# Editing a minibinder against PqqD

An arginine on a β-strand, offering a positive charge and several hydrogen-bond donors, marked this site on pyrroloquinoline quinone biosynthesis protein D (PqqD) from *Paracoccus sanguinis*. All structures and outcomes below were model predictions, untested by experiment.

Target sequence: MSAALTDDGRATAGRADPSTASPAQAQPPAAGPGMGVTDRPVLPRGVRLHDDRVRGTKVLLGPETALMLDEIGAAIIAEIDGRRDVAEIGAALAGRYGADLDEVLPDIVEFLADMAGRRLVDQA

Starting binder, 68 residues: SPSEDREYYIYIDYDKENNELTFYLFVAPKGAPPGVELPLVEELTLSDYDSLDDFIEAIEETIEEYVQ

Predicted complex (target, then binder):
């Protein structure tokens, strides 16, 4: 589920979960470098989220590369403050977009792990 | 031609917190899919120049060298 969150904050509720019981939390594949739900992401020095008004997109500007982000990736990056952990960021995004946290959190973790592998996001 | 298989991305970013204006030039192959990283070609920062006019001149020279 790439880019699961939408502009209107609506979750992709098509995976409406049958969770009358608490969903079993399958641990996402350990990405190794600690971008799990209790890690605290931070933007490294020299990394900035920039509005590409020509293309109507957001770009993550780094010291060696830039990366064009879709709206969901941009929203995740915009929530990074160096204080909240990934679970807290996910809860904020789920609330803002009316999404089910359990459905979107694995995608947020995967996105942040990818950004960490590119050295565009660090852990505090 | 090789030069026509590239696409350049220009960004001017104002860092309000540090009061810094930076020009960026990135490059990618034409038709690169979304999610492809854009390598940095040039980064010019206003505070490195004696004046705004010198900064703008450097930007114009950079654009002439790579983009045109």
């Amino acid at each position: 589920m790439s880019a699961a969150l939408t502009d209107d904050g609506r979750a992709t509720a098509g995976r409406a979960d049958p969770s009358t019981a608490s969903p079993a939390q399958a641990q996402p594949p350990a990405a190794g470098p600690g971008m799990g739900v209790t890690d605290r992401p931070v933007l490294p020095r020299g990394v900035r989220l920039h509005d590409d008004r020509v293309r109507g997109t957001k770009v993550l500007l780094g010291p060696e590369t830039a990366l064009m982000l879709d709206e969901i990736g941009a929203a995740i990056i915009a929530e990074i403050d160096g204080r909240r952990d990934v679970a807290e960021i996910g809860a904020a995004l789920a609330g803002r977009y009316g999404a089910d946290l359990d459905e979107v959190l694995p995608d947020i973790v995967e996105f942040l792990a990818d950004m960490a592998g590119r050295r565009l996001v660090d852990q505090a | 031609s090789p030069s026509e298989d590239r696409e350049y991305y220009i960004y001017i970013d104002y860092d309000k917190e540090n009061n810094e204006l930076t020009f960026y030039l990135f490059v990618a192959p034409k038709g690169a899919p979304p999610g492809v990283e854009l390598p940095l070609v040039e980064e010019l920062t206003l505070s490195d120049y004696d004046s705004l006019d010198d900064f703008i001149e450097a930007i114009e020279e950079t654009i002439e060298e790579y983009v045109q």

The binder's first strand faced that arginine, Arg48, along with the target's His50 and Asp52. Its second strand covered the target's Leu61, and its third paired with the target backbone at Ala66. Every edit was made to the binder, and each candidate was built on and compared with the running best.

## Tyrosine 8 to phenylalanine, aspartate 13 to threonine

Tyr8 had no steady contact. Asp13 formed a salt bridge with target Arg48, hydrogen-bonded to His50 and touched Leu61. The pair was best thought of as a predicted downgrade to binding.

Phe8 grazed target Arg55, while Thr13 merely rested against Arg48 and His50. Binder Tyr14 and Asp15 also lost hold of Arg48, so removing the carboxylate probably loosened this whole stretch.

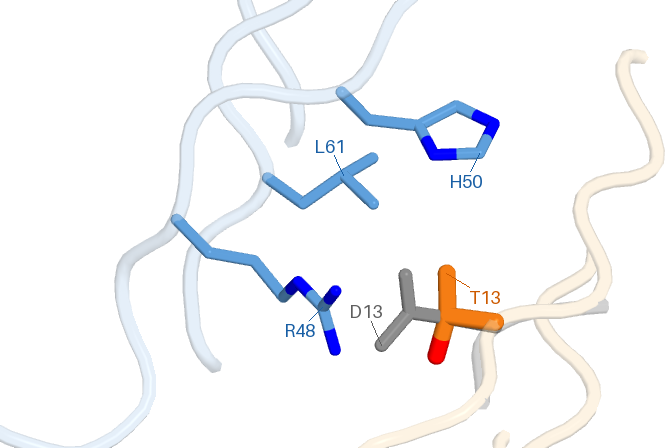
Aspartate 13 to threonine beside target Arg48, His50 and Leu61, with the old side chain gray, the new one orange and target residues blue. Each close-up shows one of several predicted models, with close polar atoms joined by dashes; the text follows the consensus of the predictions, so the two can differ.

## Glutamate 7 to arginine, leucine 38 to phenylalanine

Glu7 had no steady partner. Leu38 paired with the backbone of target Ala66 and packed against Ala66 and Met68. With these edits, the modelled complex seemed about as tightly bound.

Arg7 found no partner, and Phe38 kept the backbone bond and Met68. The pose shifted, with binder Tyr9 taking over some of Tyr11's packing, which may have offset the losses.

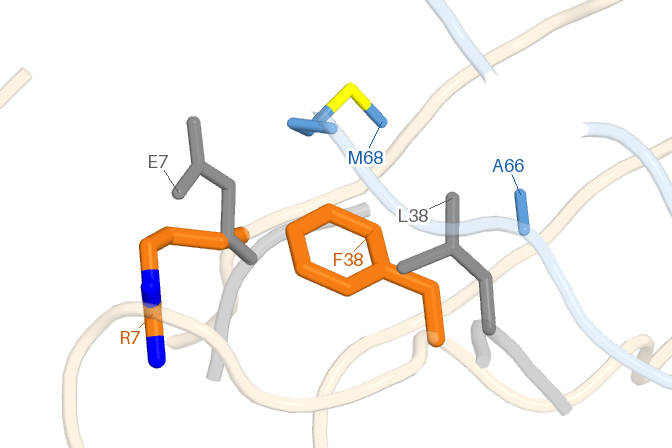
Leucine 38 to phenylalanine and glutamate 7 to arginine, with target Ala66 and Met68.

## Glutamate 7 to lysine, aspartate 15 to histidine

Glu7 was unengaged, whereas Asp15 formed a salt bridge with target Arg48. Predicted affinity after these edits was reduced.

Neither new residue held the target, and the pose moved. The lost negative charge beside Arg48 was the likelier cause, since a positive residue at position 7 had been tolerated in the previous candidate.

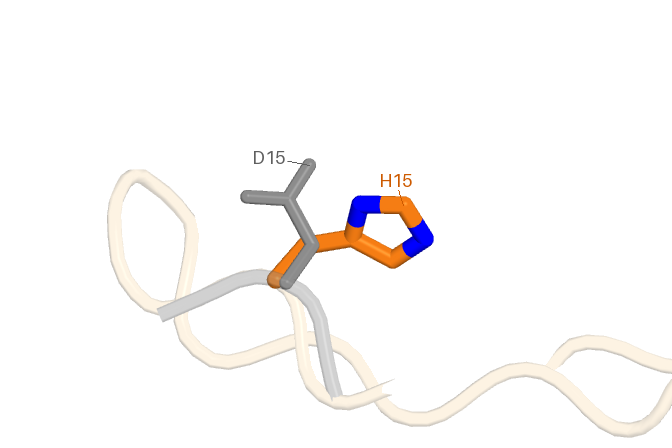
Aspartate 15 to histidine, with no target residue close enough to draw.

## Leucine 40 to asparagine

Leu40, in a loop, lay against target Glu64 and bonded to its backbone. Asparagine was predicted to render the binder less potent than the running best.

Asn40 kept those contacts and added a hydrogen bond to the backbone of target Pro63, but the pose shifted and binder Glu37 lost its bond to target Thr65. The new polar contact apparently did not repay the loss of hydrophobic surface.

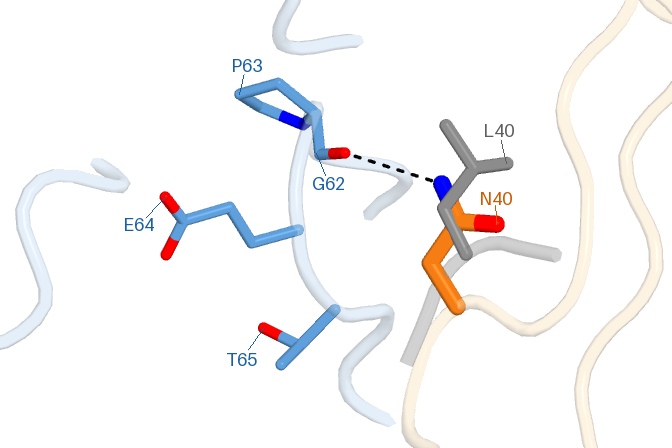
Leucine 40 to asparagine beside target Gly62 through Thr65.

## Tyrosine 11 to histidine, tyrosine 24 to methionine, leucine 38 to glutamine

Tyr11 nestled among target His50, Asp52, Val59 and Leu61, hydrogen-bonding to Asp52. Tyr24 covered target Leu61, and Leu38 met Ala66 and Met68. The combination greatly weakened predicted binding.

No reliable pose emerged. Packing residues on three strands had changed together, so none could be singled out.

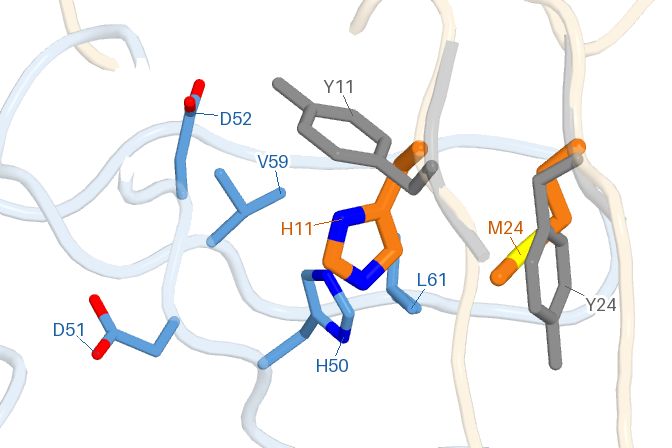
Tyrosine 11 to histidine and tyrosine 24 to methionine, laid onto the earlier pose near target His50, Asp52, Val59 and Leu61.

## Tyrosine 14 to phenylalanine, glycine 35 to alanine

Tyr14 bonded to target Arg48 through its backbone, and Gly35 brushed Leu67, Met68 and Arg118. These edits amounted to a neutral change in predicted binding.

Phe14 kept the bond, which needed no hydroxyl. Ala35 still brushed target Leu67 and Met68, and binder Glu37 lost its bond to target Thr65 at no evident cost.

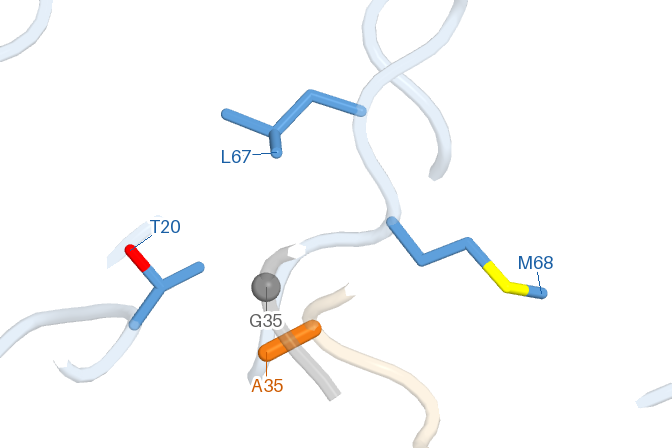
Glycine 35 to alanine near target Leu67 and Met68.

## Leucine 38 to tyrosine

Leu38 sat against target Ala66 and Met68. With tyrosine there, the modelled complex seemed more loosely bound.

Tyr38 kept the backbone pairing and Met68, but the pose shifted and binder Asp13 lost its bond to target His50. Phenylalanine had been tolerated, albeit alongside another edit, so the hydroxyl may have fitted poorly.

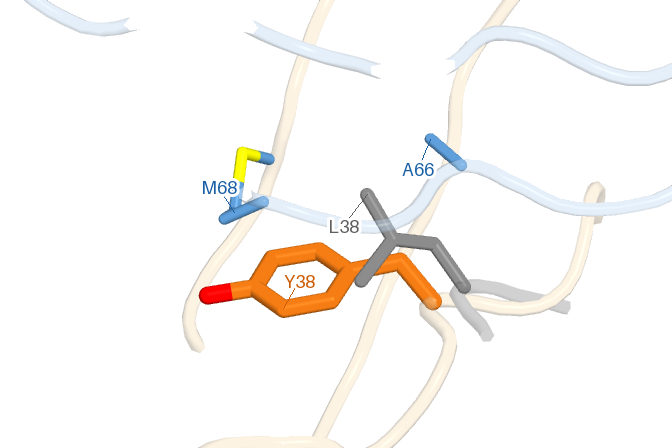
Leucine 38 to tyrosine beside target Ala66 and Met68.

## Tyrosine 24 to lysine

Tyr24 packed against target Leu61. Computed affinity fell after the edit.

Lys24 reached instead for target Pro63 and its backbone. The shifted binder gained contacts at target Met68 and Leu69, but its Asp13 pulled away from target His50. A flexible, charged chain was probably a poorer cover for leucine than an aromatic ring.

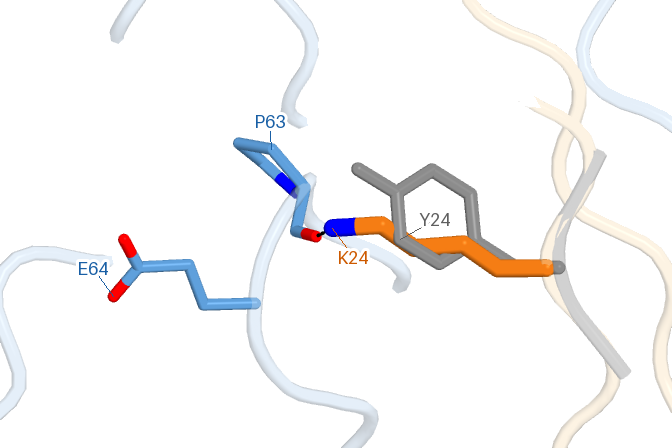
Tyrosine 24 to lysine near target Pro63 and Glu64.

## Tyrosine 9 to phenylalanine, aspartate 15 to serine, leucine 38 to alanine

Tyr9 lay against target Arg55 and Met68, Asp15 paired with Arg48, and Leu38 packed against Ala66 and Met68. The edited binder was expected to be less potent than the running best.

Phe9 preserved its packing, but Ser15 let go of the target and Ala38 retained only its backbone bond. Either shortened side chain could have been responsible.

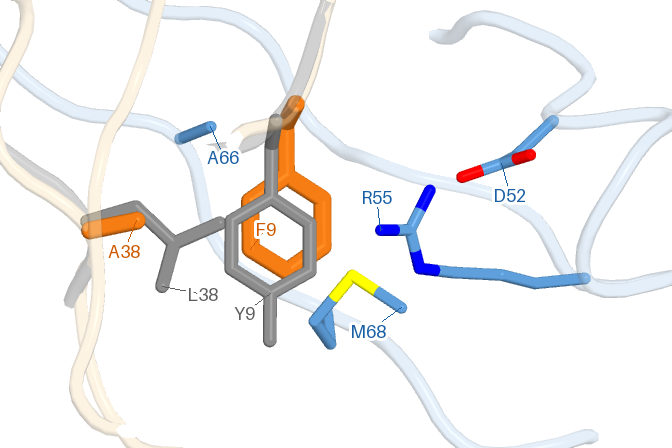
Leucine 38 to alanine and tyrosine 9 to phenylalanine, with target Asp52, Arg55, Ala66 and Met68.

## Tyrosine 8 to phenylalanine, isoleucine 12 to methionine, glutamate 37 to proline

Tyr8 was unengaged and Ile12 grazed target His50. Glu37 hydrogen-bonded to target Thr65 and formed a salt bridge with Arg118. The edits left predicted binding essentially unchanged.

Phe8 and Met12 made only glancing contact, and Pro37 simply leaned on target Thr65. The Arg118 salt bridge thus appeared dispensable. The tolerance of Phe8 also pointed to Thr13 as the first candidate's problem.

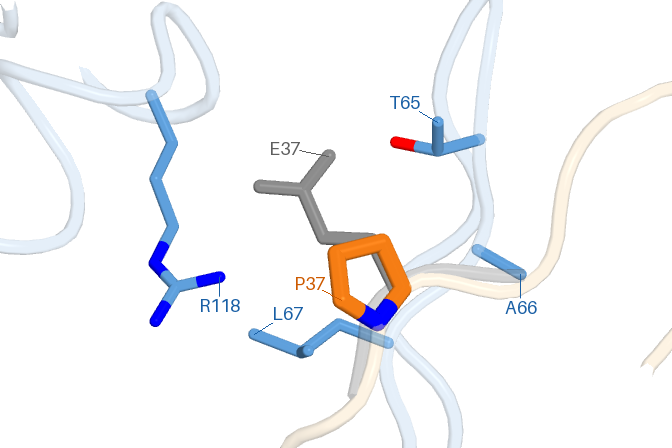
Glutamate 37 to proline near target Thr65, Ala66, Leu67 and Arg118.

## Tyrosine 11 to phenylalanine, leucine 40 to asparagine

Tyr11 packed among the target's strands and bonded to its Asp52, while Leu40 met target Glu64. This pair counted as a large predicted downgrade to binding.

No dependable pose was found. Asn40 alone had done less harm, which implicated the missing Tyr11 hydroxyl, at least in this combination.

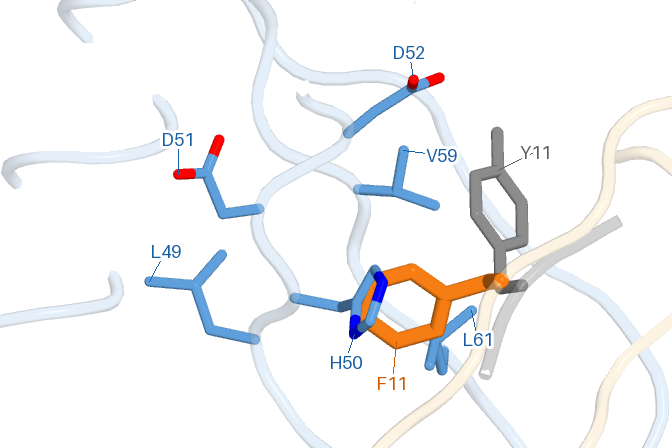
Tyrosine 11 to phenylalanine, laid onto the earlier pose near target His50, Asp52, Val59 and Leu61.

## Aspartate 15 to threonine, phenylalanine 26 to isoleucine

Asp15 paired with target Arg48, and Phe26 spanned Leu61, Thr65 and Ala66. With both replaced, the modelled complex seemed less tightly bound.

Thr15 made a hydrogen bond to target Arg48 in place of the salt bridge, and Ile26 reached only Ala66. Lost charge and thinner packing were both plausible causes.

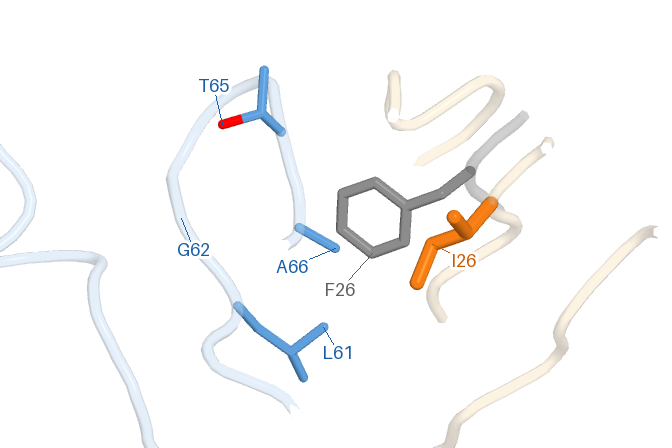
Phenylalanine 26 to isoleucine beside target Leu61, Gly62, Thr65 and Ala66.

## Leucine 40 to phenylalanine

Leu40 contacted only target Glu64. Predicted affinity improved after the edit, and this candidate became the running best.

Phe40 kept the backbone bond and spread across target Leu61, Pro63, Glu64, Thr65 and Ala66, displacing binder Phe26 from Leu61 and Thr65. A broad nonpolar ring seemed to fill this turn better than leucine or asparagine had.

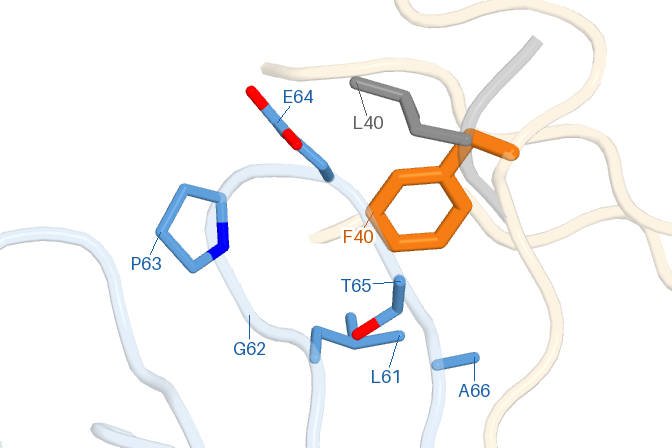
Leucine 40 to phenylalanine against target Leu61 through Ala66.

## Valine 36 to threonine, serine 47 to lysine

Val36 now paired with the backbone of target Met68, and Ser47, in a loop, had no steady contact. The edits were predicted to make the binder more potent, and both were carried forward.

Thr36, β-branched like valine and suited to a strand, kept the pairing and added packing against Met68. Lys47 stayed unengaged, while binder Glu20 gained a salt bridge with target Arg45. Neither edit was tested alone.

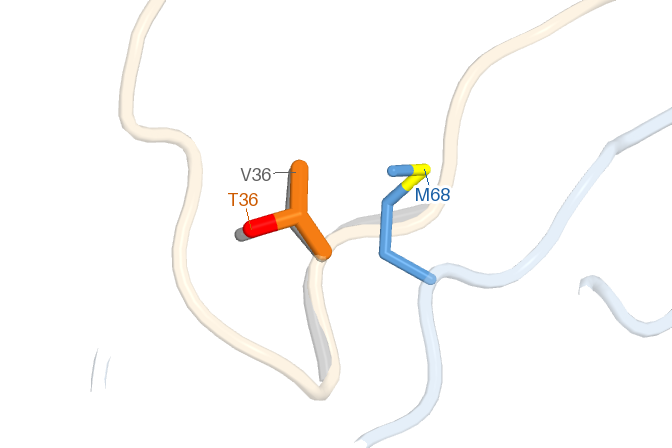
Valine 36 to threonine beside target Met68.

## Phenylalanine 26 to tyrosine

Phe26 rested on target Ala66. Adding a hydroxyl sharply weakened predicted binding.

Tyr26 bonded to the backbone of target Gly62 and packed against Leu61, Thr65 and Ala66. However, the pose shifted, breaking contacts with target Arg45, Met68 and Arg118. The tyrosine may have competed for the space that binder Phe40 occupied.

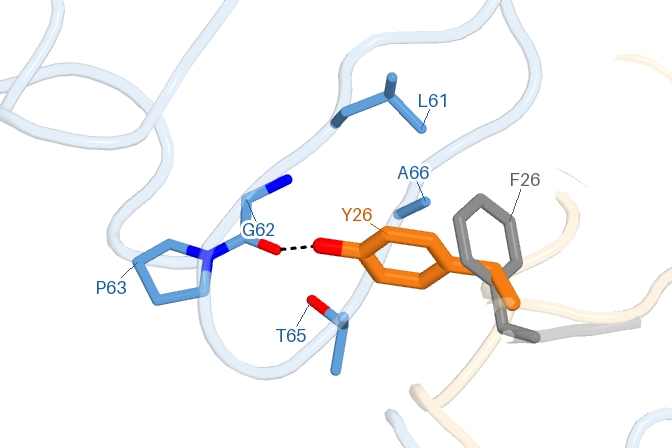
Phenylalanine 26 to tyrosine near target Leu61, Gly62, Pro63, Thr65 and Ala66.

## Glutamate 7 to aspartate, tyrosine 11 to glutamate, aspartate 13 to tyrosine

By now Glu7 formed a salt bridge with target Arg55. Tyr11 still bonded to target Asp52, and Asp13 to Arg48 and His50. The set represented a severe predicted downgrade to binding.

The model gave no trustworthy pose. Glu11 would have put like charge beside target Asp52, and Tyr13 could not supply a salt bridge, though their effects were not separable.

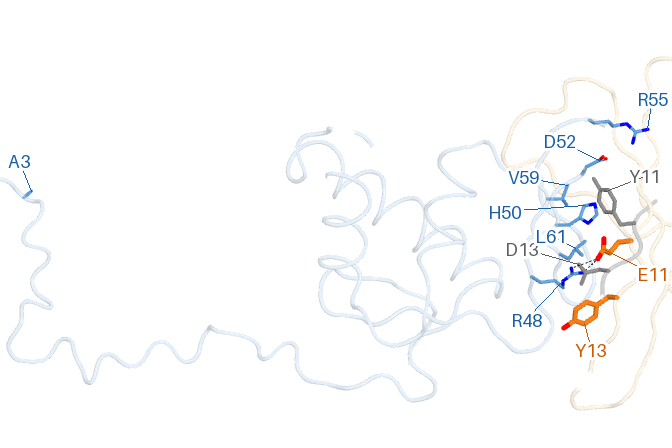
Tyrosine 11 to glutamate and aspartate 13 to tyrosine, with target Arg48, His50, Asp52, Arg55, Val59 and Leu61.

## Isoleucine 12 to valine, glutamate 20 to glycine, tyrosine 24 to arginine

Ile12 skimmed target His50, Glu20 paired with Arg45, and Tyr24 covered Leu61. With these edits, the modelled complex seemed far more loosely bound.

No pose could be assigned with confidence. Arg24 echoed the unfavorable lysine, and Gly20 may have destabilized its strand as well as removing a charge.

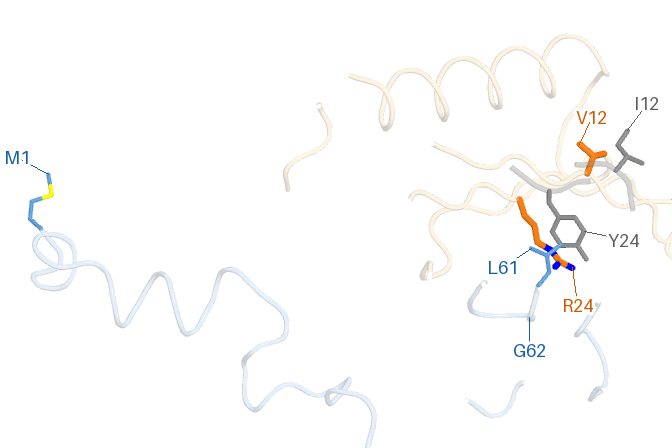
Tyrosine 24 to arginine and isoleucine 12 to valine, near target Leu61 and Gly62.

## Arginine 6 to tyrosine, glutamate 43 to arginine, glutamate 64 to arginine

The binder's Arg6 and its helical Glu64 had no steady contacts, and Glu43 grazed target Pro63. Predicted affinity rose, and all three edits were kept.

Tyr6 and Arg64 stayed unengaged, while Arg43 only brushed target Gly46, Gly62 and Pro63. Binder Gly35 lost a backbone bond to target Arg118. The contacts did not explain the gain.

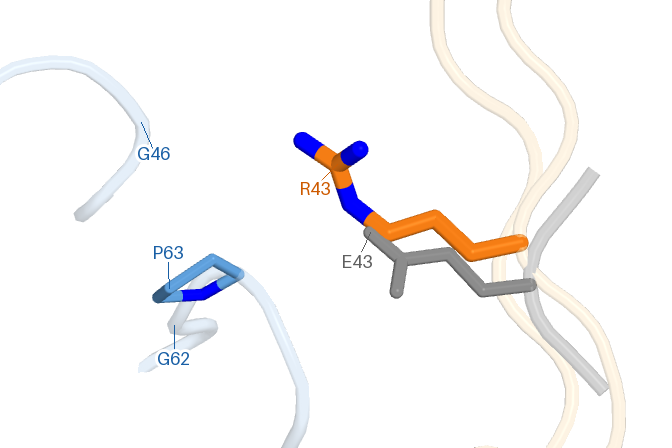
Glutamate 43 to arginine near target Gly46, Gly62 and Pro63.

## What the predictions favored for this target

The overall best carried Tyr6, Thr36, Phe40, Arg43, Lys47 and Arg64. It had a confidently modelled interface and was predicted to bind far better than the start.

Final binder: SPSEDYEYYIYIDYDKENNELTFYLFVAPKGAPPGTELPFVERLTLKDYDSLDDFIEAIEETIREYVQ

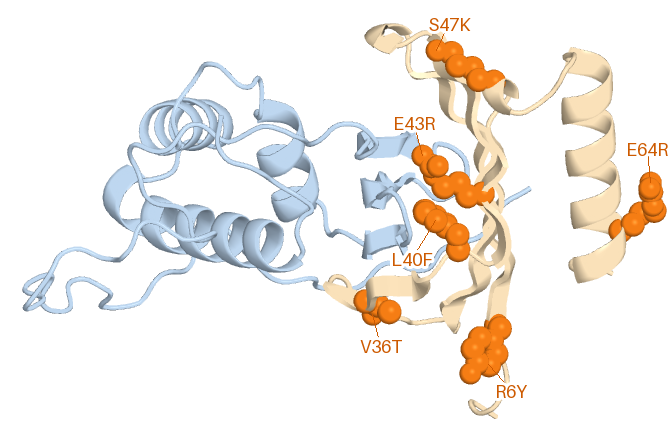
The final complex, with the target pale blue, the binder pale orange and the changed side chains as orange spheres.

The predictions favored aspartates at binder positions 13 and 15, facing target Arg48, and tyrosine at 11, with its hydroxyl on target Asp52. Support for these came from combined edits. Glutamates at 7 and 20 met target Arg55 and Arg45, although neither was shown to be essential.

Around target Leu61 and Ala66, the models preferred tyrosine at 24 and phenylalanines at 26 and 40, with phenylalanine 40 the clearest single gain. Binder positions 35, 36 and 38 paired with the target backbone, and leucine or phenylalanine at 38 covered target Met68.

The changes to avoid were removing the acids near target Arg48, replacing Tyr11, placing positive charge at 24 or asparagine at 40, and introducing tyrosine at 26 or 38. New hydrogen bonds to the target's Gly62 and Pro63 came with shifted poses and weaker predicted binding, so the models favored nonpolar packing at that turn.